# Designing a minibinder against an Mth938 domain-containing protein

A loop tryptophan offers its broad ring to any binder approaching this site on the target, an Mth938 domain-containing protein. The starting design is a helical minibinder of 64 residues.

Target sequence: MSSPEIASLSWGQMKVQGSTKTYKDCKVWPGGSRAWDWRETGTEHSPGVQPADVEEVVKKGVQTLVIGRGMSEALKVPPSTLEYLEKQGIDVRVLQTEQAVKEYNALVAQGVRVGGVFHSTC

Starting binder sequence: GLTLKQKLKQLLRQQVPPEELALAMKSAEKFFKHFRAENGVSDDDADEDLAREMFDQFMEDFYN

In silico complex, binder last:
Amino acid sequence: MSSPEIASLSWGQMKVQGSTKTYKDCKVWPGGSRAWDWRETGTEHSPGVQPADVEEVVKKGVQTLVIGRGMSEALKVPPSTLEYLEKQGIDVRVLQTEQAVKEYNALVAQGVRVGGVFHSTC
Amino acid sequence: GLTLKQKLKQLLRQQVPPEELALAMKSAEKFFKHFRAENGVSDDDADEDLAREMFDQFMEDFYN
Repeated sequence: MSSPEIASLSWGQMKVQGSTKTYKDCKVWPGGSRAWDWRETGTEHSPGVQPADVEEVVKKGVQTLVIGRGMSEALKVPPSTLEYLEKQGIDVRVLQTEQAVKEYNALVAQGVRVGGVFHSTC
Repeated sequence: GLTLKQKLKQLLRQQVPPEELALAMKSAEKFFKHFRAENGVSDDDADEDLAREMFDQFMEDFYN
């Protein structure tokens, strides 16, 4: 299964290839996407993205994980989450979300098994 | 009178702690572009109810 492209990004709105939904925050992986609902894990902007937020994507078997930390970079990515990903052998890219989407789509075009979690507001 | 963006920034200065204010102001610039495009409003449409609605939507995004 190939990784879907992110078709569009604007404040609070994301569309992903193969999905009819418009997401606010989203998770993507080879063959799928869904809404990233912070209530599932209790995530807040600080201390930020938790291992539980990325575990679902990791378990899909990705080489690279892209994290979009917000349009204004308000979402933190704490060391515990980076350490979790390192232990999984995953190359991690943490970027402002506009840059994260560009990086993610470039990796898709290269045929990399790339996944991502993206925050599309602050 | 203040413009719509100026009203937003005034409300932010009143309610956002100083240590978060710079990020809130940066975020609000990007949000304001979206809000105007989505709602078809002018910066000169400085209605108080509209300014409050805009501020409430931004604060929801900024903290949630």

Every structure and binding outcome here comes from computation rather than experiment. Changes are always to the binder, and target residues are marked as such.

## Step 1: K33E and H34F

Problem: On helix 2, K33 has no steady target contact, while H34 rests against target W11. Is the variant an improvement or a regression over the starting design?

Solution: A predicted improvement, and it becomes the running best. F34 packs against target S10, W11, M71 and E98, while E33 stays unengaged. The broader packing may help, but neither change is tested alone.

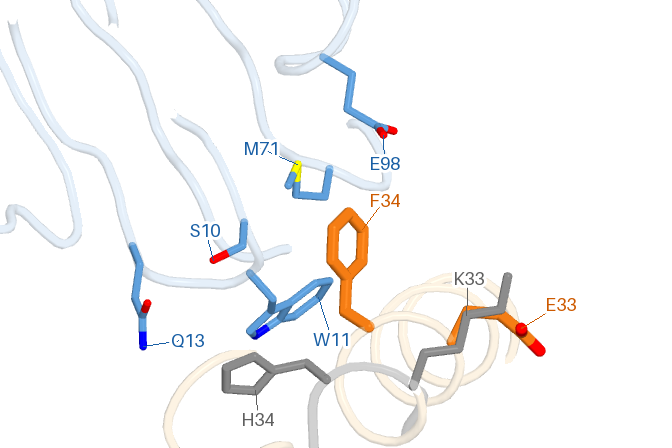
H34F and K33E with target S10, W11, Q13, M71 and E98, showing old side chains in gray, new ones in orange and target residues in blue. Dashes in these pictures mark polar contacts in a single prediction; some don't hold up in repeat predictions, and the text doesn't count them.

## Step 2: D61E

Problem: D61, on helix 3, hydrogen-bonds to target W11 and packs against target T121. What is the binding consequence of D61E?

Solution: Greatly reduced predicted binding. The variant has no reliable placement on the target. Glutamate keeps the charge but adds a carbon, so the hydrogen bond probably depends on aspartate's exact reach.

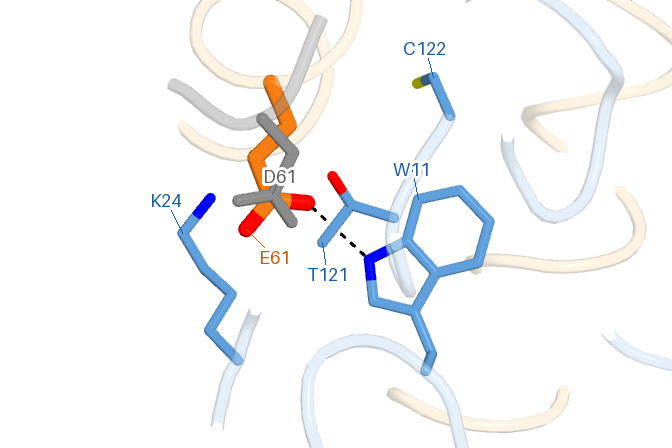
D61E with target W11, K24, T121 and C122.

## Step 3: R36D and D49E

Problem: Neither R36 on helix 2 nor D49 on helix 3 touches the target consistently. What's the verdict on this pair?

Solution: Favourable: predicted binding improves, and both changes join the running best. Neither new residue engages the target, and binder F58 loses its packing on target C122. The contacts do not explain the gain.

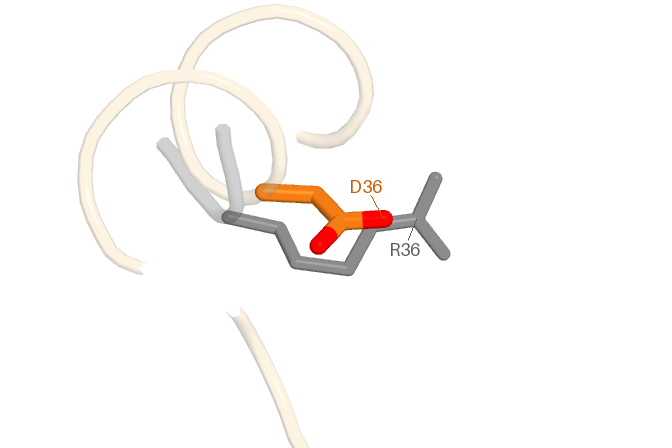
R36D, with no target residue near enough to draw.

## Step 4: L23K and S27E

Problem: On helix 2, L23 lies against target A74, while S27 hydrogen-bonds to target S72 and touches target C122. Is charging both positions an improvement or a regression?

Solution: A large predicted regression. No dependable binding arrangement emerges. Long, charged side chains may fit poorly where a hydrophobic contact and a small hydroxyl group sit, though either change could be responsible.

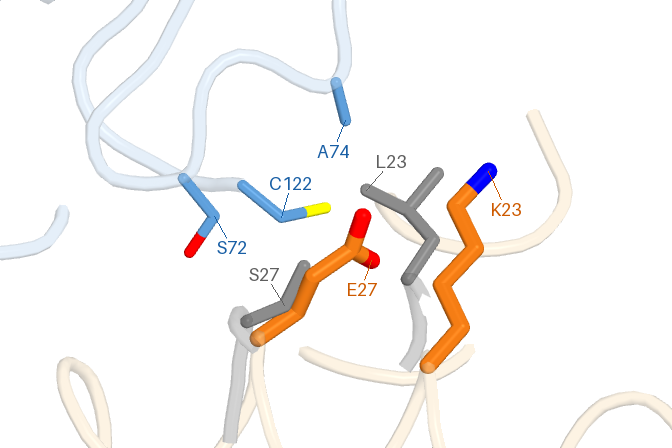
S27E and L23K with target S72, A74 and C122.

## Step 5: K30L and F34V

Problem: K30, on helix 2, packs against target M71 and forms a salt bridge with target E98. F34 covers target S10, W11, M71 and E98. What do these changes mean for binding?

Solution: Sharply reduced binding is predicted. L30 touches target W11 and M71 but cannot form the salt bridge, and V34 reaches only target W11. Binder E38 also shifts its hydrogen bond from target S10 to Q13. Lost charge pairing and altered packing are both plausible causes.

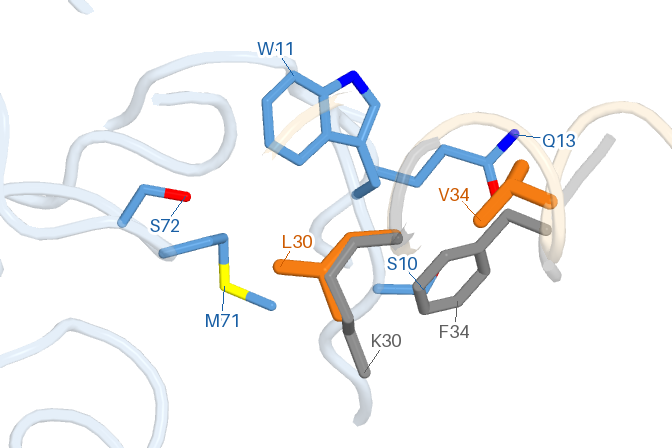
F34V and K30L with target S10, W11, Q13, M71 and S72, the old binder overlaid on the new pose.

## Step 6: D61L and N64W

Problem: D61 hydrogen-bonds to target W11 and touches target T121, while the terminal N64 grazes target K24 and W38. What's the verdict on making both hydrophobic?

Solution: Unfavourable, with much weaker predicted binding. L61 only brushes target W11, K24 and T121. W64 gains packing and a backbone hydrogen bond with target K24. Given step 2, losing aspartate is the likelier cause.

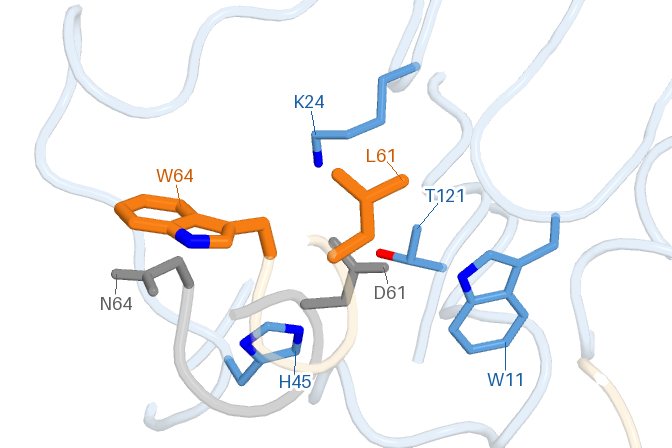
D61L and N64W with target W11, K24, H45 and T121.

## Step 7: F34S

Problem: The F34 ring meets target S10, W11, M71 and E98. Is a small serine an improvement or a regression over the running best?

Solution: Neither; it is predicted to perform on par, and F34 stays. S34 packs against target W11 and hydrogen-bonds to its backbone, which may compensate for the lost ring contacts.

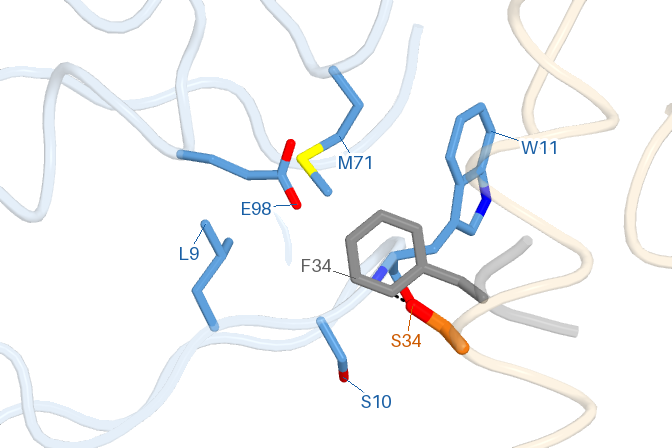
F34S with target L9, S10, W11, M71 and E98.

## Step 8: F34N

Problem: F34 again starts against target S10, W11, M71 and E98. What is the binding consequence of asparagine here?

Solution: Greatly reduced binding in the model. N34 packs against target W11 and bonds to its backbone just as serine does, so these contacts do not explain the difference. The larger amide may be harder to bury with its polar atoms satisfied.

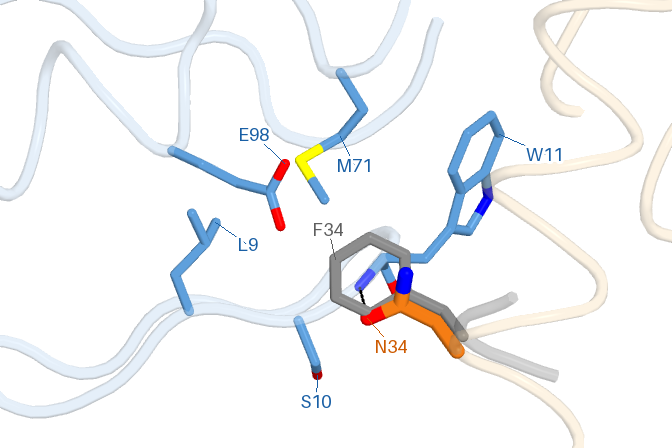
F34N with target L9, S10, W11, M71 and E98.

## Step 9: F31V and F62I

Problem: F31 on helix 2 leans on target W11, and F62 on helix 3 on target C122. What's the verdict on replacing both rings?

Solution: Unfavourable, with far weaker binding expected. The binder cannot be placed with confidence. Smaller, branched side chains may leave gaps or destabilise the helices, but their separate effects are unknown.

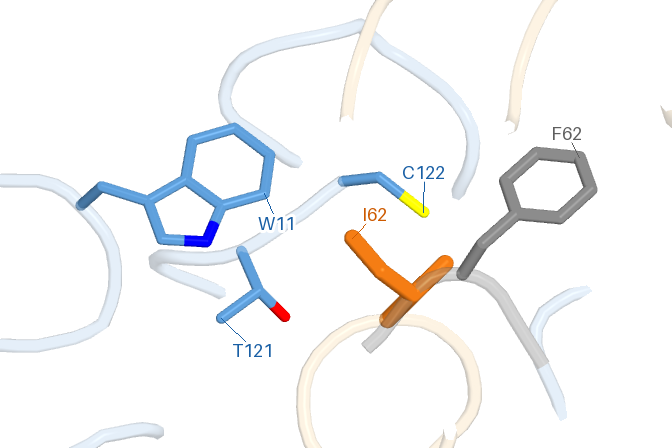
F62I with target W11, T121 and C122.

## Step 10: M54L

Problem: M54, on helix 3, has no lasting target contact. Is M54L an improvement or a regression?

Solution: A predicted improvement, carried into the running best. L54 also stays off the target, and binder E33 now lies near the like-charged target E98. Neither observation explains the gain. Leucine might steady the binder's own fold.

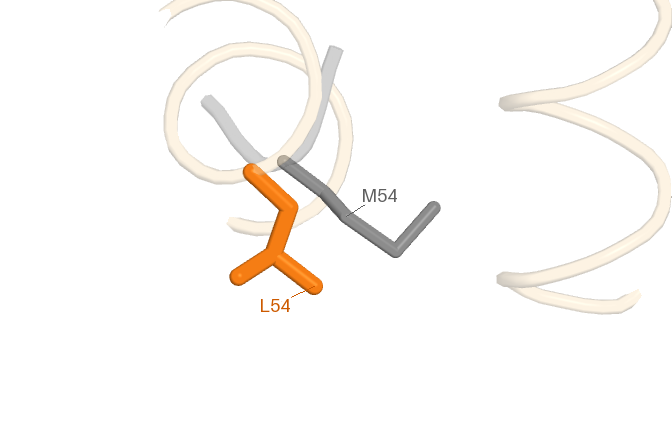
M54L, with no target residue near enough to draw.

## Step 11: F31R and D61A

Problem: F31 packs against target W11, while D61 hydrogen-bonds to that tryptophan and touches target T121. How does this pair affect binding?

Solution: Predicted binding falls steeply, and no trustworthy pose remains. Removing an aromatic partner and a hydrogen-bond acceptor together probably undermines recognition of target W11.

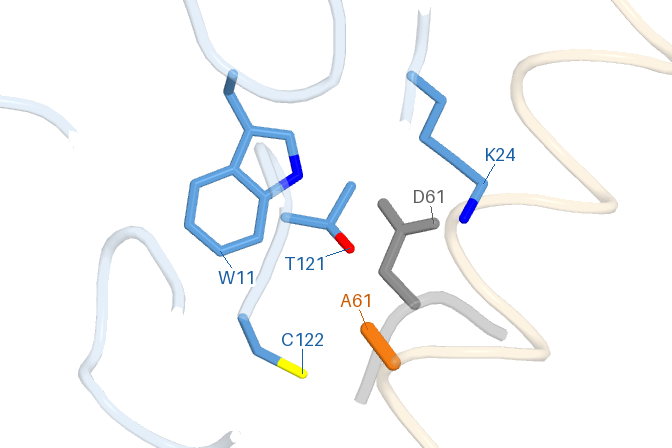
D61A with target W11, K24, T121 and C122.

## Step 12: F31D and F34Y

Problem: Both phenylalanines touch target W11, and F34 also reaches target S10, M71 and E98. What's the verdict on these more polar replacements?

Solution: Unfavourable, with much weaker computed binding. The bound position is uncertain. A charge against the tryptophan ring is a plausible cost, although tyrosine's added hydroxyl could also interfere.

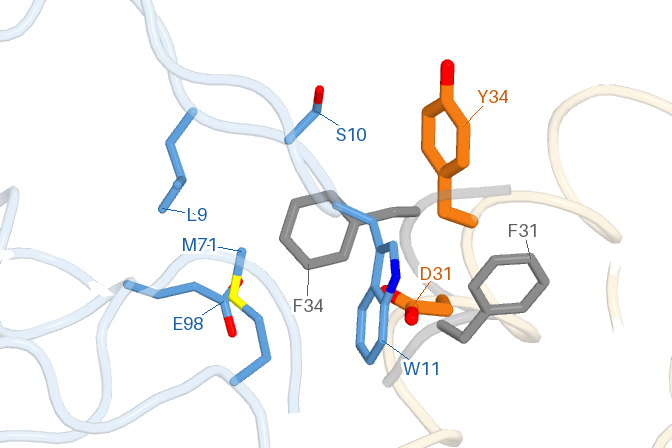
F34Y and F31D with target L9, S10, W11, M71 and E98, the variant overlaid on the earlier design's pose.

## Step 13: F58I

Problem: F58, on helix 3, also rests against target W11. Is F58I an improvement or a regression?

Solution: Neither; predicted binding is about the same, and F58 stays. I58 makes no steady target contact, suggesting that this particular contact with the tryptophan is dispensable.

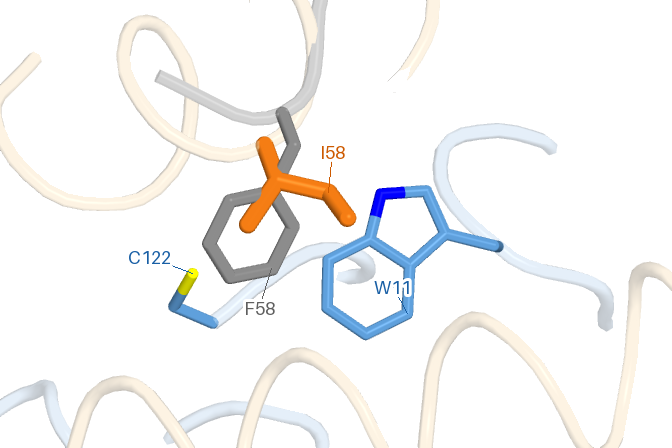
F58I with target W11 and C122.

## Step 14: S27V and N64S

Problem: S27 hydrogen-bonds to target S72 and touches target C122, while N64 now skims target W38 and H45. What is the binding consequence of changing both?

Solution: Greatly reduced predicted binding. V27 packs against target W11, S72 and C122 without the hydrogen bond, and S64 bonds to target K24. Binder L23 loses contact with target A74, and binder K26 with target S72. Valine may dislodge this stretch of helix 2, though it is not tested alone.

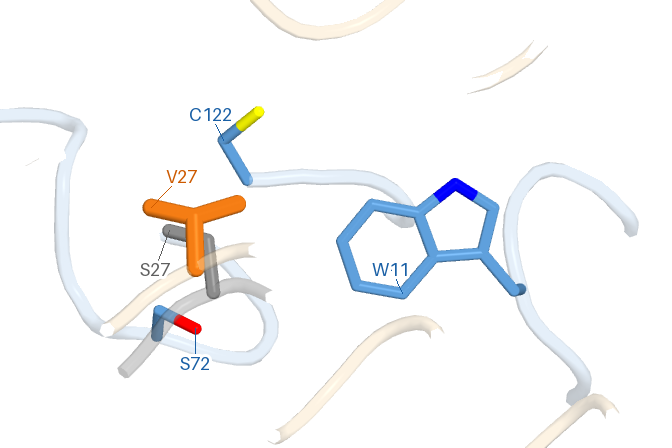
S27V with target W11, S72 and C122.

## Step 15: L23E and F34H

Problem: L23 sits against target A74, and F34 against target S10, W11, M71 and E98. What's the verdict on adding glutamate while restoring histidine?

Solution: Unfavourable, with far weaker modelled binding. H34 keeps much of the packing and hydrogen-bonds to target E98. E23 scarcely reaches target A74, and binder K26 loses its salt bridge with target E73. A new acid may disturb that acidic loop, but histidine could share the blame.

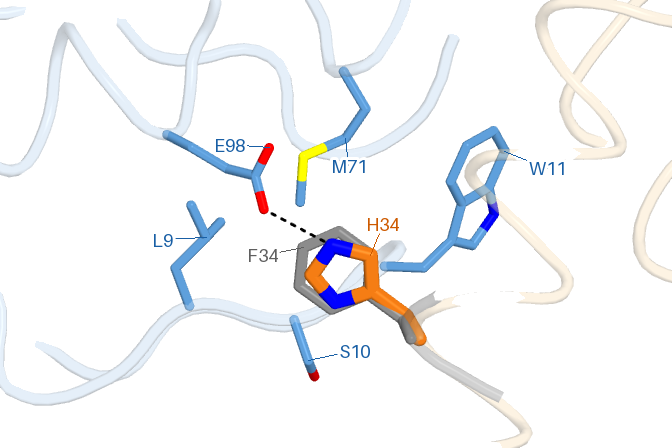
F34H with target L9, S10, W11, M71 and E98.

## Step 16: K26Y and F34T

Problem: K26, on helix 2, packs against target S72, hydrogen-bonds to its backbone and forms a salt bridge with target E73. F34 covers target S10, W11, M71 and E98. Is the variant an improvement or a regression?

Solution: A large predicted regression, with no convincing bound arrangement. Tyrosine lacks lysine's charge and threonine lacks the ring, and either difference may matter.

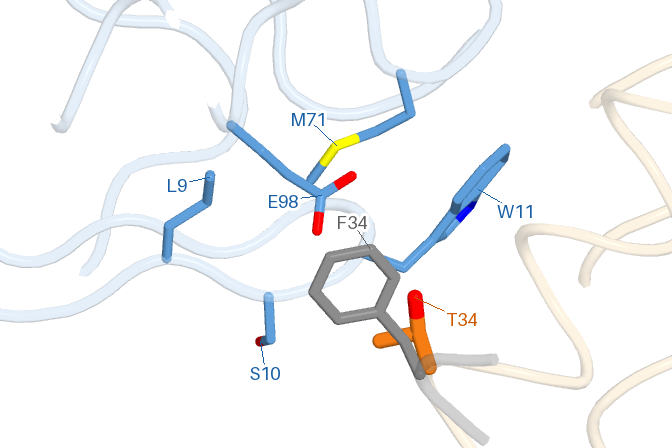
F34T with target L9, S10, W11, M71 and E98, the variant overlaid on the earlier design's pose.

## What this target wants

The overall best is the design from step 10, carrying K33E, H34F, R36D, D49E and M54L. It is predicted to bind far better than the start, with a confidently modelled interface.

Final binder sequence: GLTLKQKLKQLLRQQVPPEELALAMKSAEKFFEFFDAENGVSDDDADEELARELFDQFMEDFYN

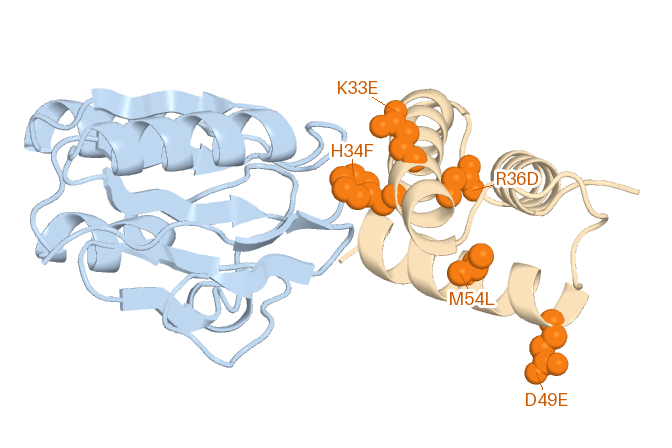
The final complex, with the target pale blue, the binder pale orange and side chains that differ from the start as orange spheres.

The predictions favour surrounding target W11 with hydrophobic packing and a precisely placed hydrogen bond. Binder D61 has the clearest support, since even glutamate fares much worse. Phenylalanine suits position 34, where serine performs comparably but asparagine does not. The F58 ring appears optional.

Evidence from paired changes is less direct. It favours aromatic F31 against target W11 and F62 against target C122. Along target loop M71 to A74, it favours hydrophobic L23, a small hydrogen-bonding S27, and lysines at 26 and 30 to pair with target E73 and E98. Away from the interface, the predictions prefer L54 and the combination of D36 and E49, for unclear reasons.

The changes to avoid, on these predictions, are replacing D61, putting charges at 23, 27 or 31, and trading the salt bridges or the S27 hydrogen bond for extra hydrophobic contact.